Q: The target is a DUF6894 domain-containing protein from Bradyrhizobium.

Target sequence: MPRYFFHVIHKRRELDREGYELPDEHAAWKEATVTAGQILQGLHGKLTPDREWRMEVVDESRNTLYVLRINAEKRT

Starting nanobody, numbered sequentially along the chain: QVKLEESGGGSVQAGGSLRLSCAASGHISGLLSMGWFRQVPGKEREGVARIRAVTDATWYADSVRDRFTISQDNAKNTVYLQMNSLKLEDTAIYYCTLEIYRPDDGYPIEEVWGQGTQVTVSS

A model of the two together, with the target as the first chain:
């Protein structure tokens, strides 16, 4: 079963060193969206408007398959 | 102030089976995954298996694939490791771990570690 890696970048790069076995890229995207939702809940409003949060989904060949970016903007 | 309690270690003959359990207690928010590492004395710790808390997506080290099975009971914040067809080289201290996303300052992931439980495989 293919392996996919879910790296998180917010102030620092947190590498997913072992990855996870998932059947395909679609399953990897679903995993990425679930994880992003959990992380947003865990931030409790600490996602600052001037700092991007992103997740990079990478396959075993080191190809970046998806980049999920979350940005906030305060409008005046 | 998350605490981990490992159990199920012990001695077994090669080819045998053991089941490890690890219960997490305390306030747990932002749990991403649970897993197991092991360490042979004089060597670095190595990852054994990991499971995502929501989706049950798993990872296994090549050395344990098809012999070990990780599972979880999310209602009890408990992770299990079923170890079958044990080999002499599986002798190690096994550590339970959690990965928790912290809400503080955007440090994305904290690892919490148990005290370890000894598994000894003899011929």
């Amino acid at each position: 079963m293919p392996r996919y890696f879910f790296h998180v970048i917010h102030k620092r790069r947190e590498l997913d060193r072992e990855g996870y076995e998932l059947p395909d890229e679609h399953a990897a995207w679903k995993e990425a969206t679930v994880t992003a939702g959990q992380i947003l809940q865990g931030l409790h409003g600490k996602l600052t408007p001037d700092r991007e949060w992103r997740m990079e989904v990478v396959d075993e060949s080191r190809n970046t398959l998806y980049v999920l970016r979350i940005n906030a903007e305060k409008r005046t | 102030q998350v605490k981990l309690e490992e159990s199920g270690g012990g001695s077994v003959q090669a080819g045998g089976s053991l089941r490890l359990s690890c219960a997490a207690s305390g306030h747990i928010s932002g749990l991403l995954s649970m897993g197991w590492f092991r360490q042979v004395p004089g060597k670095e710790r190595e990852g054994v298996a990991r499971i995502r808390a929501v989706t049950d997506a798993t990872w296994y080290a090549d050395s344990v694939r098809d012999r070990f099975t990780i599972s979880q009971d999310n209602a009890k914040n408990t992770v299990y490791l079923q170890m079958n067809s044990l080999k002499l080289e599986d002798t190690a201290i096994y550590y339970c771990t959690l990965e928790i996303y912290r809400p503080d300052d955007g440090y994305p992931i904290e690892e919490v570690w148990g005290q370890g439980t000894q598994v000894t495989v003899s011929s």

A: All structures and binding outcomes here are computed predictions, not laboratory measurements.

Q: What does p.Gly30Asn + p.Gly106Asp do to the nanobody?

A: The modelled interaction gets stronger, and this design becomes the parent. In CDR1, Gly30 has no stable contact, whereas Asn30 rests against the target's Gly42. In CDR3, Gly106 grazes the target's His10 and Lys11, while Asp106 grazes Arg12 and Glu14. The binder's Tyr60 also gains a backbone hydrogen bond to target Glu21. Neither change can be credited separately.

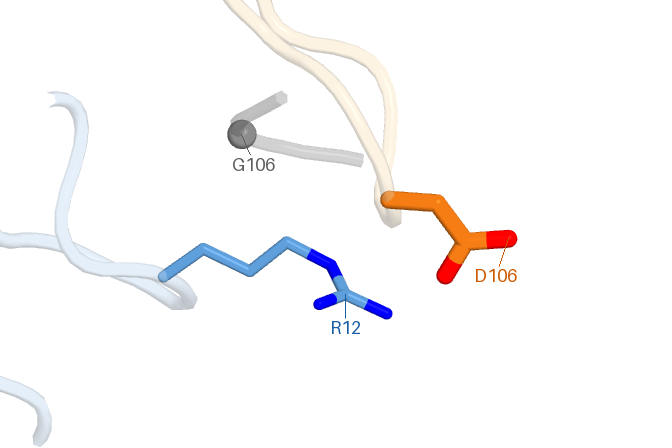
The p.Gly106Asp change near target Arg12, old binder overlaid on the new pose, with the old side chain gray, the new orange and target residues blue. Each close-up shows one of several predicted models, with close polar atoms joined by dashes; the discussion ignores those that don't recur across predictions.

Q: What about p.Thr55Ala + p.Tyr107Ser?

A: The modelled interface deteriorates, so the parent stays. Thr55 in CDR2 hydrogen-bonds to the target's Glu31 and packs against Glu31 and Val34; alanine, smaller and without a hydroxyl, only brushes Glu31. In CDR3, Ser107 keeps tyrosine's contact with target Arg12 and adds a hydrogen bond to Glu14. Losing the threonine is a plausible cost, though the pairing leaves that uncertain.

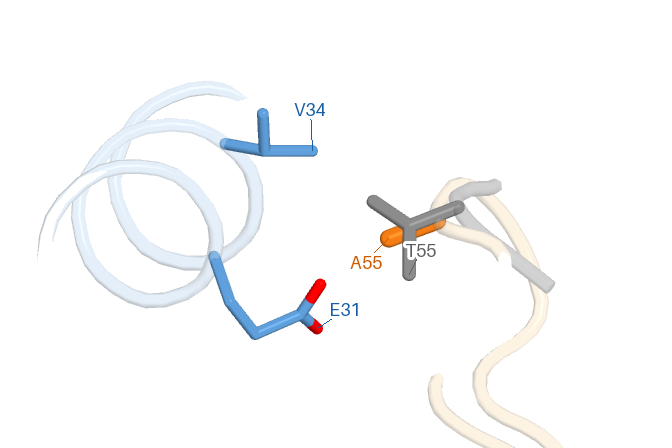
The p.Thr55Ala change with target Glu31 and Val34.

Q: How does p.Asn30Gly + p.Asp104Ser fare?

A: It is predicted to be harmful and is dropped. Restoring glycine removes the packing against the target's Gly42, and Ser104 in CDR3 loses aspartate's light touch on target Lys46. The binder's Tyr60 also loses its bond to target Glu21. Asparagine's reach or a negative charge near the lysine may matter, or both.

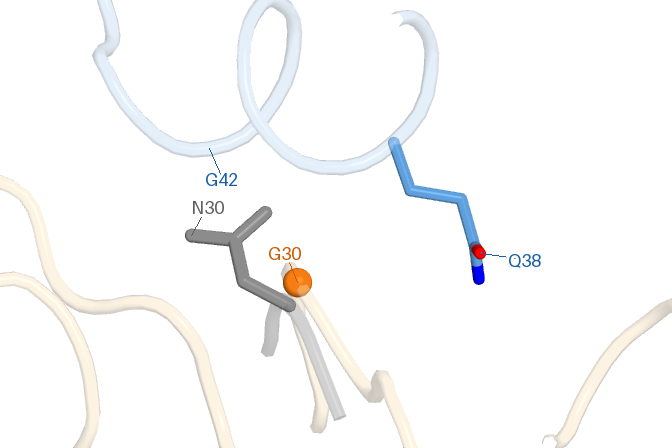
The p.Asn30Gly change with target Gln38 and Gly42.

Q: And p.Pro108Ala, in CDR3?

A: This change is predicted to be helpful, giving a new parent. Proline packs against the target's Glu14, which alanine only skims, but the binder's Asp106 now settles against target Lys11. Removing the rigid ring may let the loop sit more comfortably.

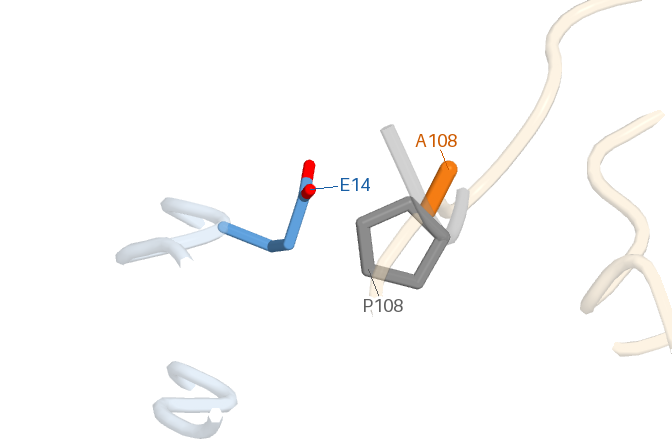
The p.Pro108Ala change with target Glu14.

Q: What follows from p.Arg52Asn + p.Thr55Tyr, both in CDR2?

A: The modelled interaction gets much weaker, and the pair is discarded. In the parent, Arg52 lies against the target's Tyr20 and forms a salt bridge with Glu31, the acid that Thr55 also bonds to. Asparagine lacks the charge and reach, and tyrosine is far bulkier than threonine. No reliable pose emerges, so disruption around target Glu31 is only an inference.

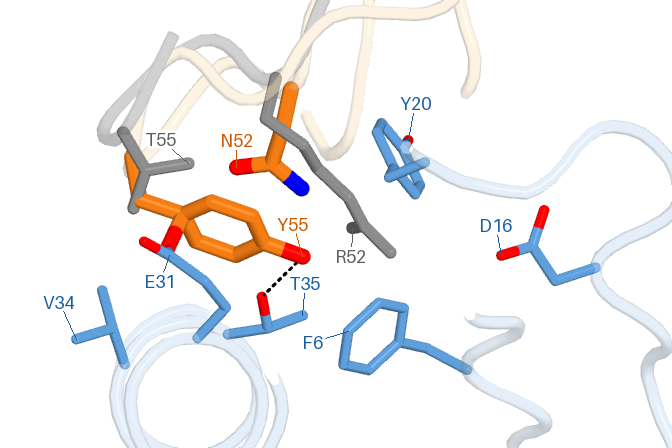
The p.Arg52Asn + p.Thr55Tyr changes with target Phe6, Asp16, Tyr20, Glu31, Val34 and Thr35.

Q: What happens with p.Leu32Phe, in CDR1?

A: The modelled interface deteriorates sharply, and leucine stays. Leu32 packs against the target's Gln38; phenylalanine reaches both Gln38 and Ile39, and new hydrogen bonds appear elsewhere. These contacts do not explain the loss, although a large, flat ring may fit poorly against this helix.

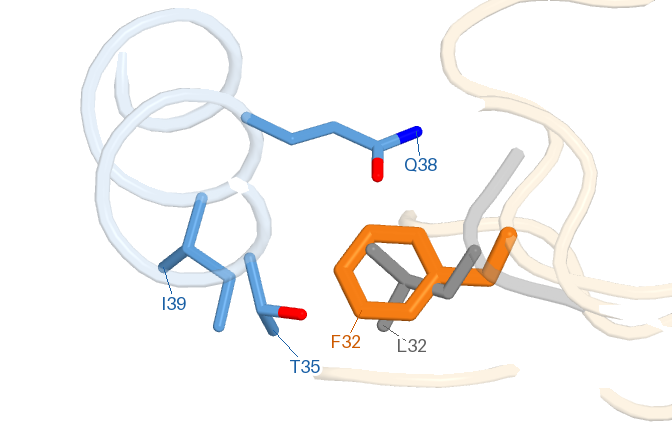
The p.Leu32Phe change with target Thr35, Gln38 and Ile39.

Q: Does p.Ala53Ser make a difference?

A: It is predicted to be harmless, but brings no gain and is not kept. Ala53 in CDR2 has no lasting target contact, and serine just grazes the target's Gln38. The added hydroxyl finds no bonding partner on the target.

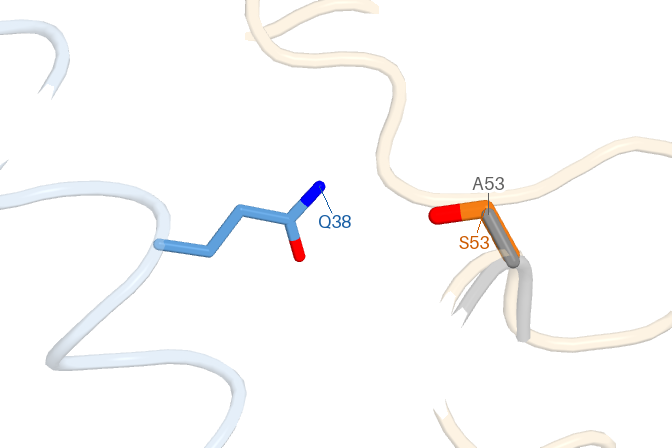
The p.Ala53Ser change with target Gln38.

Q: What does the round with p.Tyr107Pro show?

A: The modelled interaction is about as strong as before, so the parent stands. Tyrosine packs against the target's Lys11 and Arg12; proline packs against Lys11 and Leu43 and makes a backbone hydrogen bond to Arg12. The binder's Asp105 and Asp106 gain salt bridges to target Lys46 and Arg12, respectively. The aromatic ring seems dispensable, and extra salt bridges need not yield a net gain.

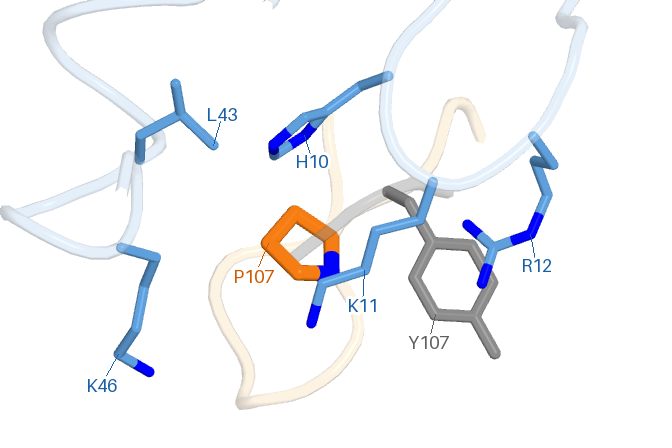
The p.Tyr107Pro change with target His10, Lys11, Arg12, Leu43 and Lys46.

Q: And p.Pro103Lys, also in CDR3?

A: The modelled interaction weakens, and proline is retained. Pro103 lightly touches the target's Gly42 and Lys46, while lysine makes a backbone hydrogen bond to Lys46. That bond, perhaps, cannot offset a looser loop or a positive charge placed near another lysine.

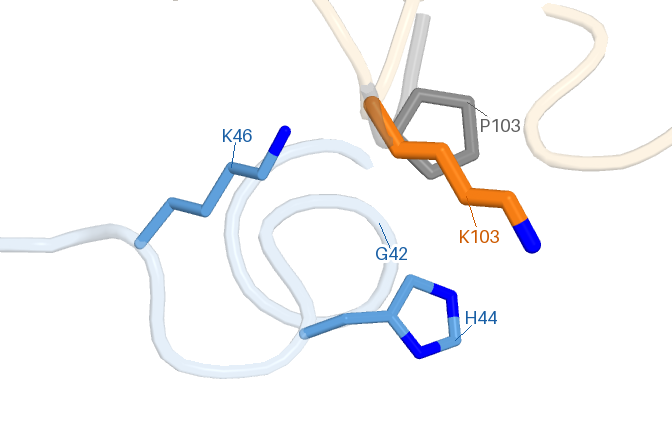
The p.Pro103Lys change with target Gly42, His44 and Lys46.

Q: How does p.Thr55Asn + p.Tyr101Ala turn out?

A: It is predicted to be very harmful and goes no further. Asn55 keeps the hydrogen bond to the target's Glu31 but loses threonine's packing against Glu31 and Val34. Tyr101 in CDR3 covers the target's Ile39 and Leu43, whereas alanine contacts Gln38 and Ile39, leaving Leu43. Both changes give up nonpolar contact, so either could be responsible.

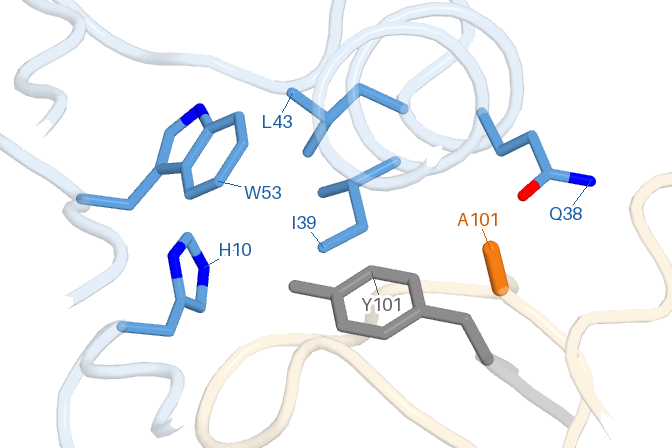
The p.Tyr101Ala change with target His10, Gln38, Ile39, Leu43 and Trp53.

Q: What about p.Arg50Phe + p.Thr55Ala?

A: The modelled interface deteriorates severely, leaving the parent in place. Arg50 in CDR2 forms salt bridges with the target's Asp16 and Glu18 and packs against Tyr20. Phenylalanine cannot pair with those acids, and alanine lacks the hydroxyl that bonds to target Glu31. With no dependable pose for the variant, this explanation rests on the parent's contacts.

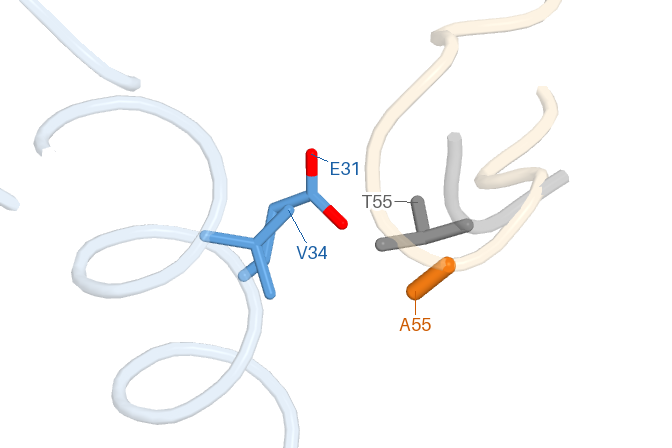
The p.Thr55Ala change with target Glu31 and Val34, the variant overlaid on the earlier design's pose.

Q: What is the effect of p.Ile51Arg + p.Asp105Pro?

A: The modelled interface neither improves nor deteriorates appreciably, and the parent is unchanged. Position 51 in CDR2 only brushes the target's Tyr20 with either side chain, and position 105 makes no steady contact before or after. Their marginal involvement probably explains the tolerance, while gains and losses elsewhere appear to cancel.

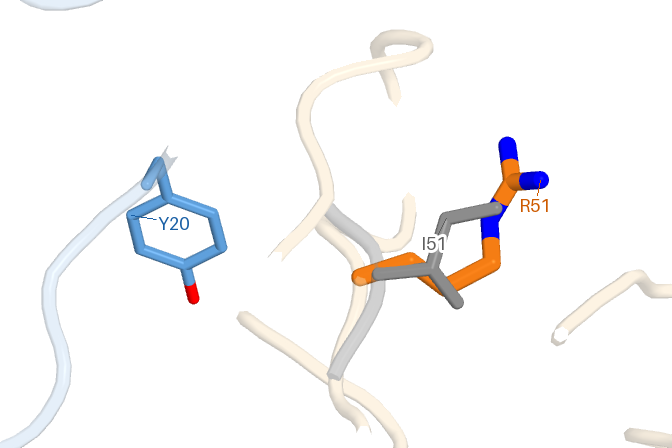
The p.Ile51Arg change with target Tyr20.

Q: And p.Thr58Ile + p.Asp106Leu?

A: This pair is predicted to be harmless, with no advantage over the parent, which stays. Position 58 in CDR2 bonds to the target's Glu21 backbone to backbone, which isoleucine does as well as threonine. Leu106 trades aspartate's salt bridge with target Lys11 for a backbone hydrogen bond to Arg12. The binder's Asp105 takes over the pairing with that lysine, possibly compensating.

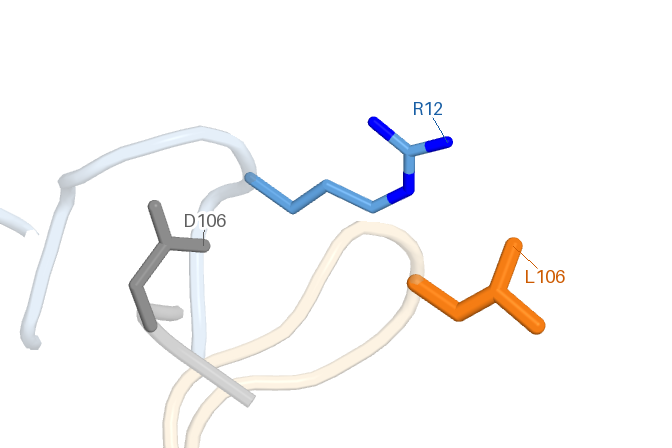
The p.Asp106Leu change with target Arg12, the old binder overlaid on the new pose.

Q: What comes of p.Asp105Arg + p.Tyr107Pro?

A: The modelled interface improves, and both changes enter the parent. Arg105 grazes the target's Lys11, where aspartate had no steady contact. Position 107 moves from the target's Lys11 and Arg12 to Glu14. Around them, the binder's Asp104 packs against target Lys46, Asp106 forms a salt bridge with target Arg12, and Ile109 meets target Val8. Proline alone made little difference, so arginine seems to help in its company, perhaps by repositioning the loop.

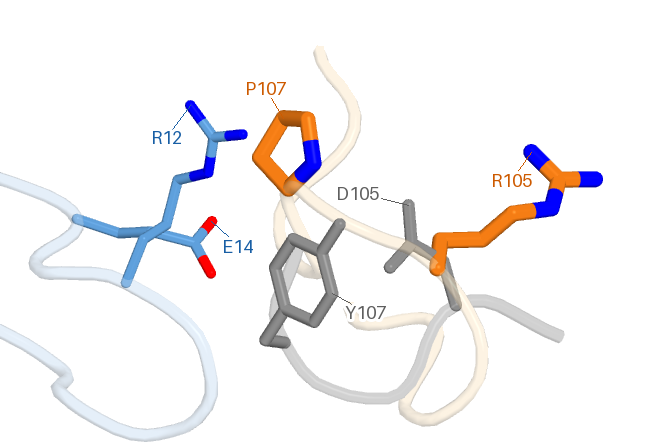
The p.Asp105Arg + p.Tyr107Pro changes with target Arg12 and Glu14, the old binder overlaid on the new pose.

Q: How about p.Arg50Met + p.Thr55Ile?

A: The modelled interaction becomes far weaker, so neither is adopted. Met50 still lies against the target's Tyr20 but loses the salt bridges to Asp16 and Glu18. Ile55 packs against the target's Lys30, Glu31 and Val34 but cannot hydrogen-bond to Glu31. Nonpolar contact seems a poor substitute for polar partners at these acids, though each change's share is unknown.

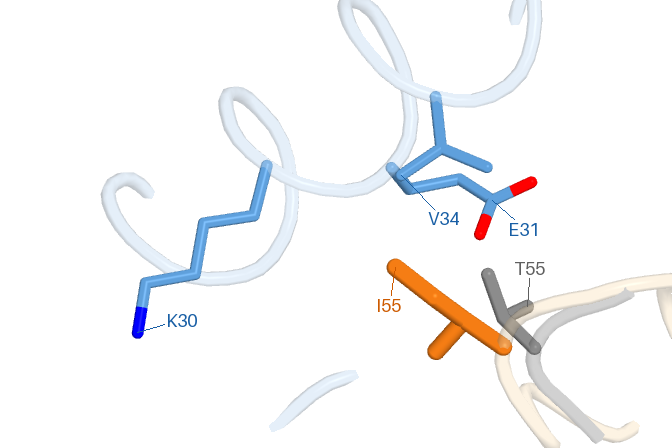
The p.Thr55Ile change with target Lys30, Glu31 and Val34.

Q: What does p.Leu32Pro do?

A: It is predicted to be strongly harmful, and the parent is kept. Leu32 now packs against the target's Ile39, whereas proline has no stable contact. The binder's neighboring Leu31 gains packing but loses its backbone hydrogen bond to target Gln38, suggesting that proline distorts CDR1. Since phenylalanine also fared badly, this spot probably depends on leucine's size and shape.

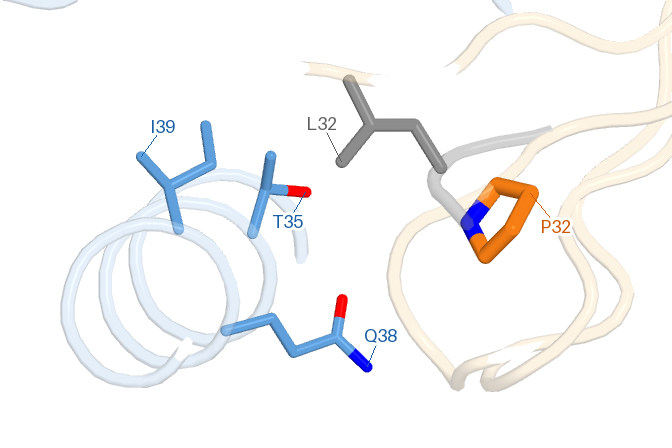
The p.Leu32Pro change with target Thr35, Gln38 and Ile39.

Q: And p.Ser33Ile, next door?

A: The modelled interface deteriorates greatly, so serine remains. Ser33 only skims the target's Tyr20, while isoleucine presses against it. Meanwhile the binder's Arg50 loses its salt bridge to target Asp16, Tyr60 its bond to target Glu21, and Ile109 its contact with target Val8. The branched side chain may push the surrounding interface out of place.

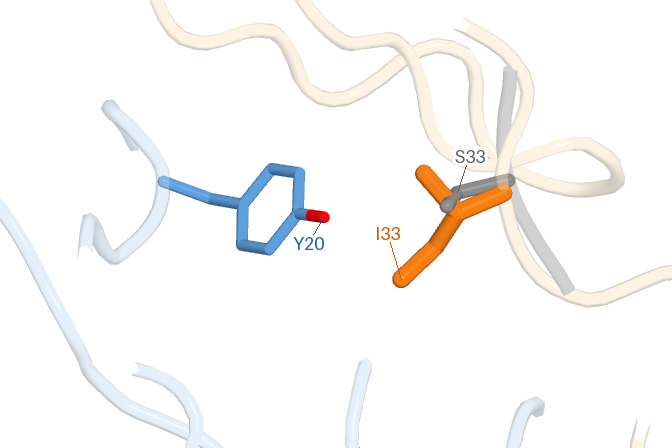
The p.Ser33Ile change with target Tyr20.

Q: Which design comes out best overall?

A: The one carrying p.Gly30Asn + p.Asp105Arg + p.Gly106Asp + p.Tyr107Pro + p.Pro108Ala. Its modelled interaction is much stronger than the starting design's, and its interface is predicted with confidence.

Final sequence: QVKLEESGGGSVQAGGSLRLSCAASGHISNLLSMGWFRQVPGKEREGVARIRAVTDATWYADSVRDRFTISQDNAKNTVYLQMNSLKLEDTAIYYCTLEIYRPDRDPAIEEVWGQGTQVTVSS

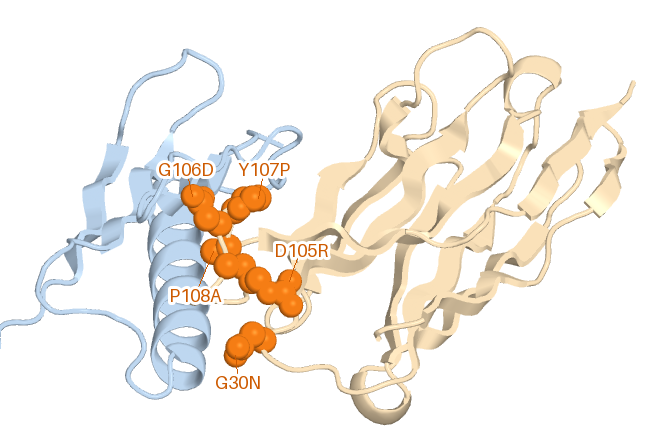
The final complex, target pale blue and binder pale orange, with side chains that differ from the start as orange spheres.

Q: What does this target want from a binder?

A: The predictions favor long, positive side chains facing its acids: binder Arg50 at target Asp16 and Glu18, and binder Arg52 at target Glu31, both resting on target Tyr20. Binder Thr55 suits the target's Glu31 and Val34 by offering a hydroxyl and compact packing together. These positions were only changed in pairs, so their individual weights are uncertain. Nearby, binder positions 58 and 60 hold target Glu21 through their backbones, and Trp59 covers target Arg3, Glu18 and Gly19.

Along the target's helix, the predictions favor binder Leu32 and Tyr101 against Ile39, Asn30 at Gly42, and Pro103 at Leu43 and Lys46. The gains come mostly with changes in CDR3, where binder Asp104 and Asp106 end up paired with target Lys46 and Arg12, and binder Pro107, Ala108 and Ile109 lie along target Glu14. Loop shape seems to matter there, since the charge at 106 can be replaced with little predicted effect in at least one combination.

The predictions argue against stripping charge or hydrogen bonding from binder positions 50, 52 and 55, and against a ring at 32, a bulky branch at 33 or lysine at 103. Extra contacts do not reliably make the modelled interaction stronger.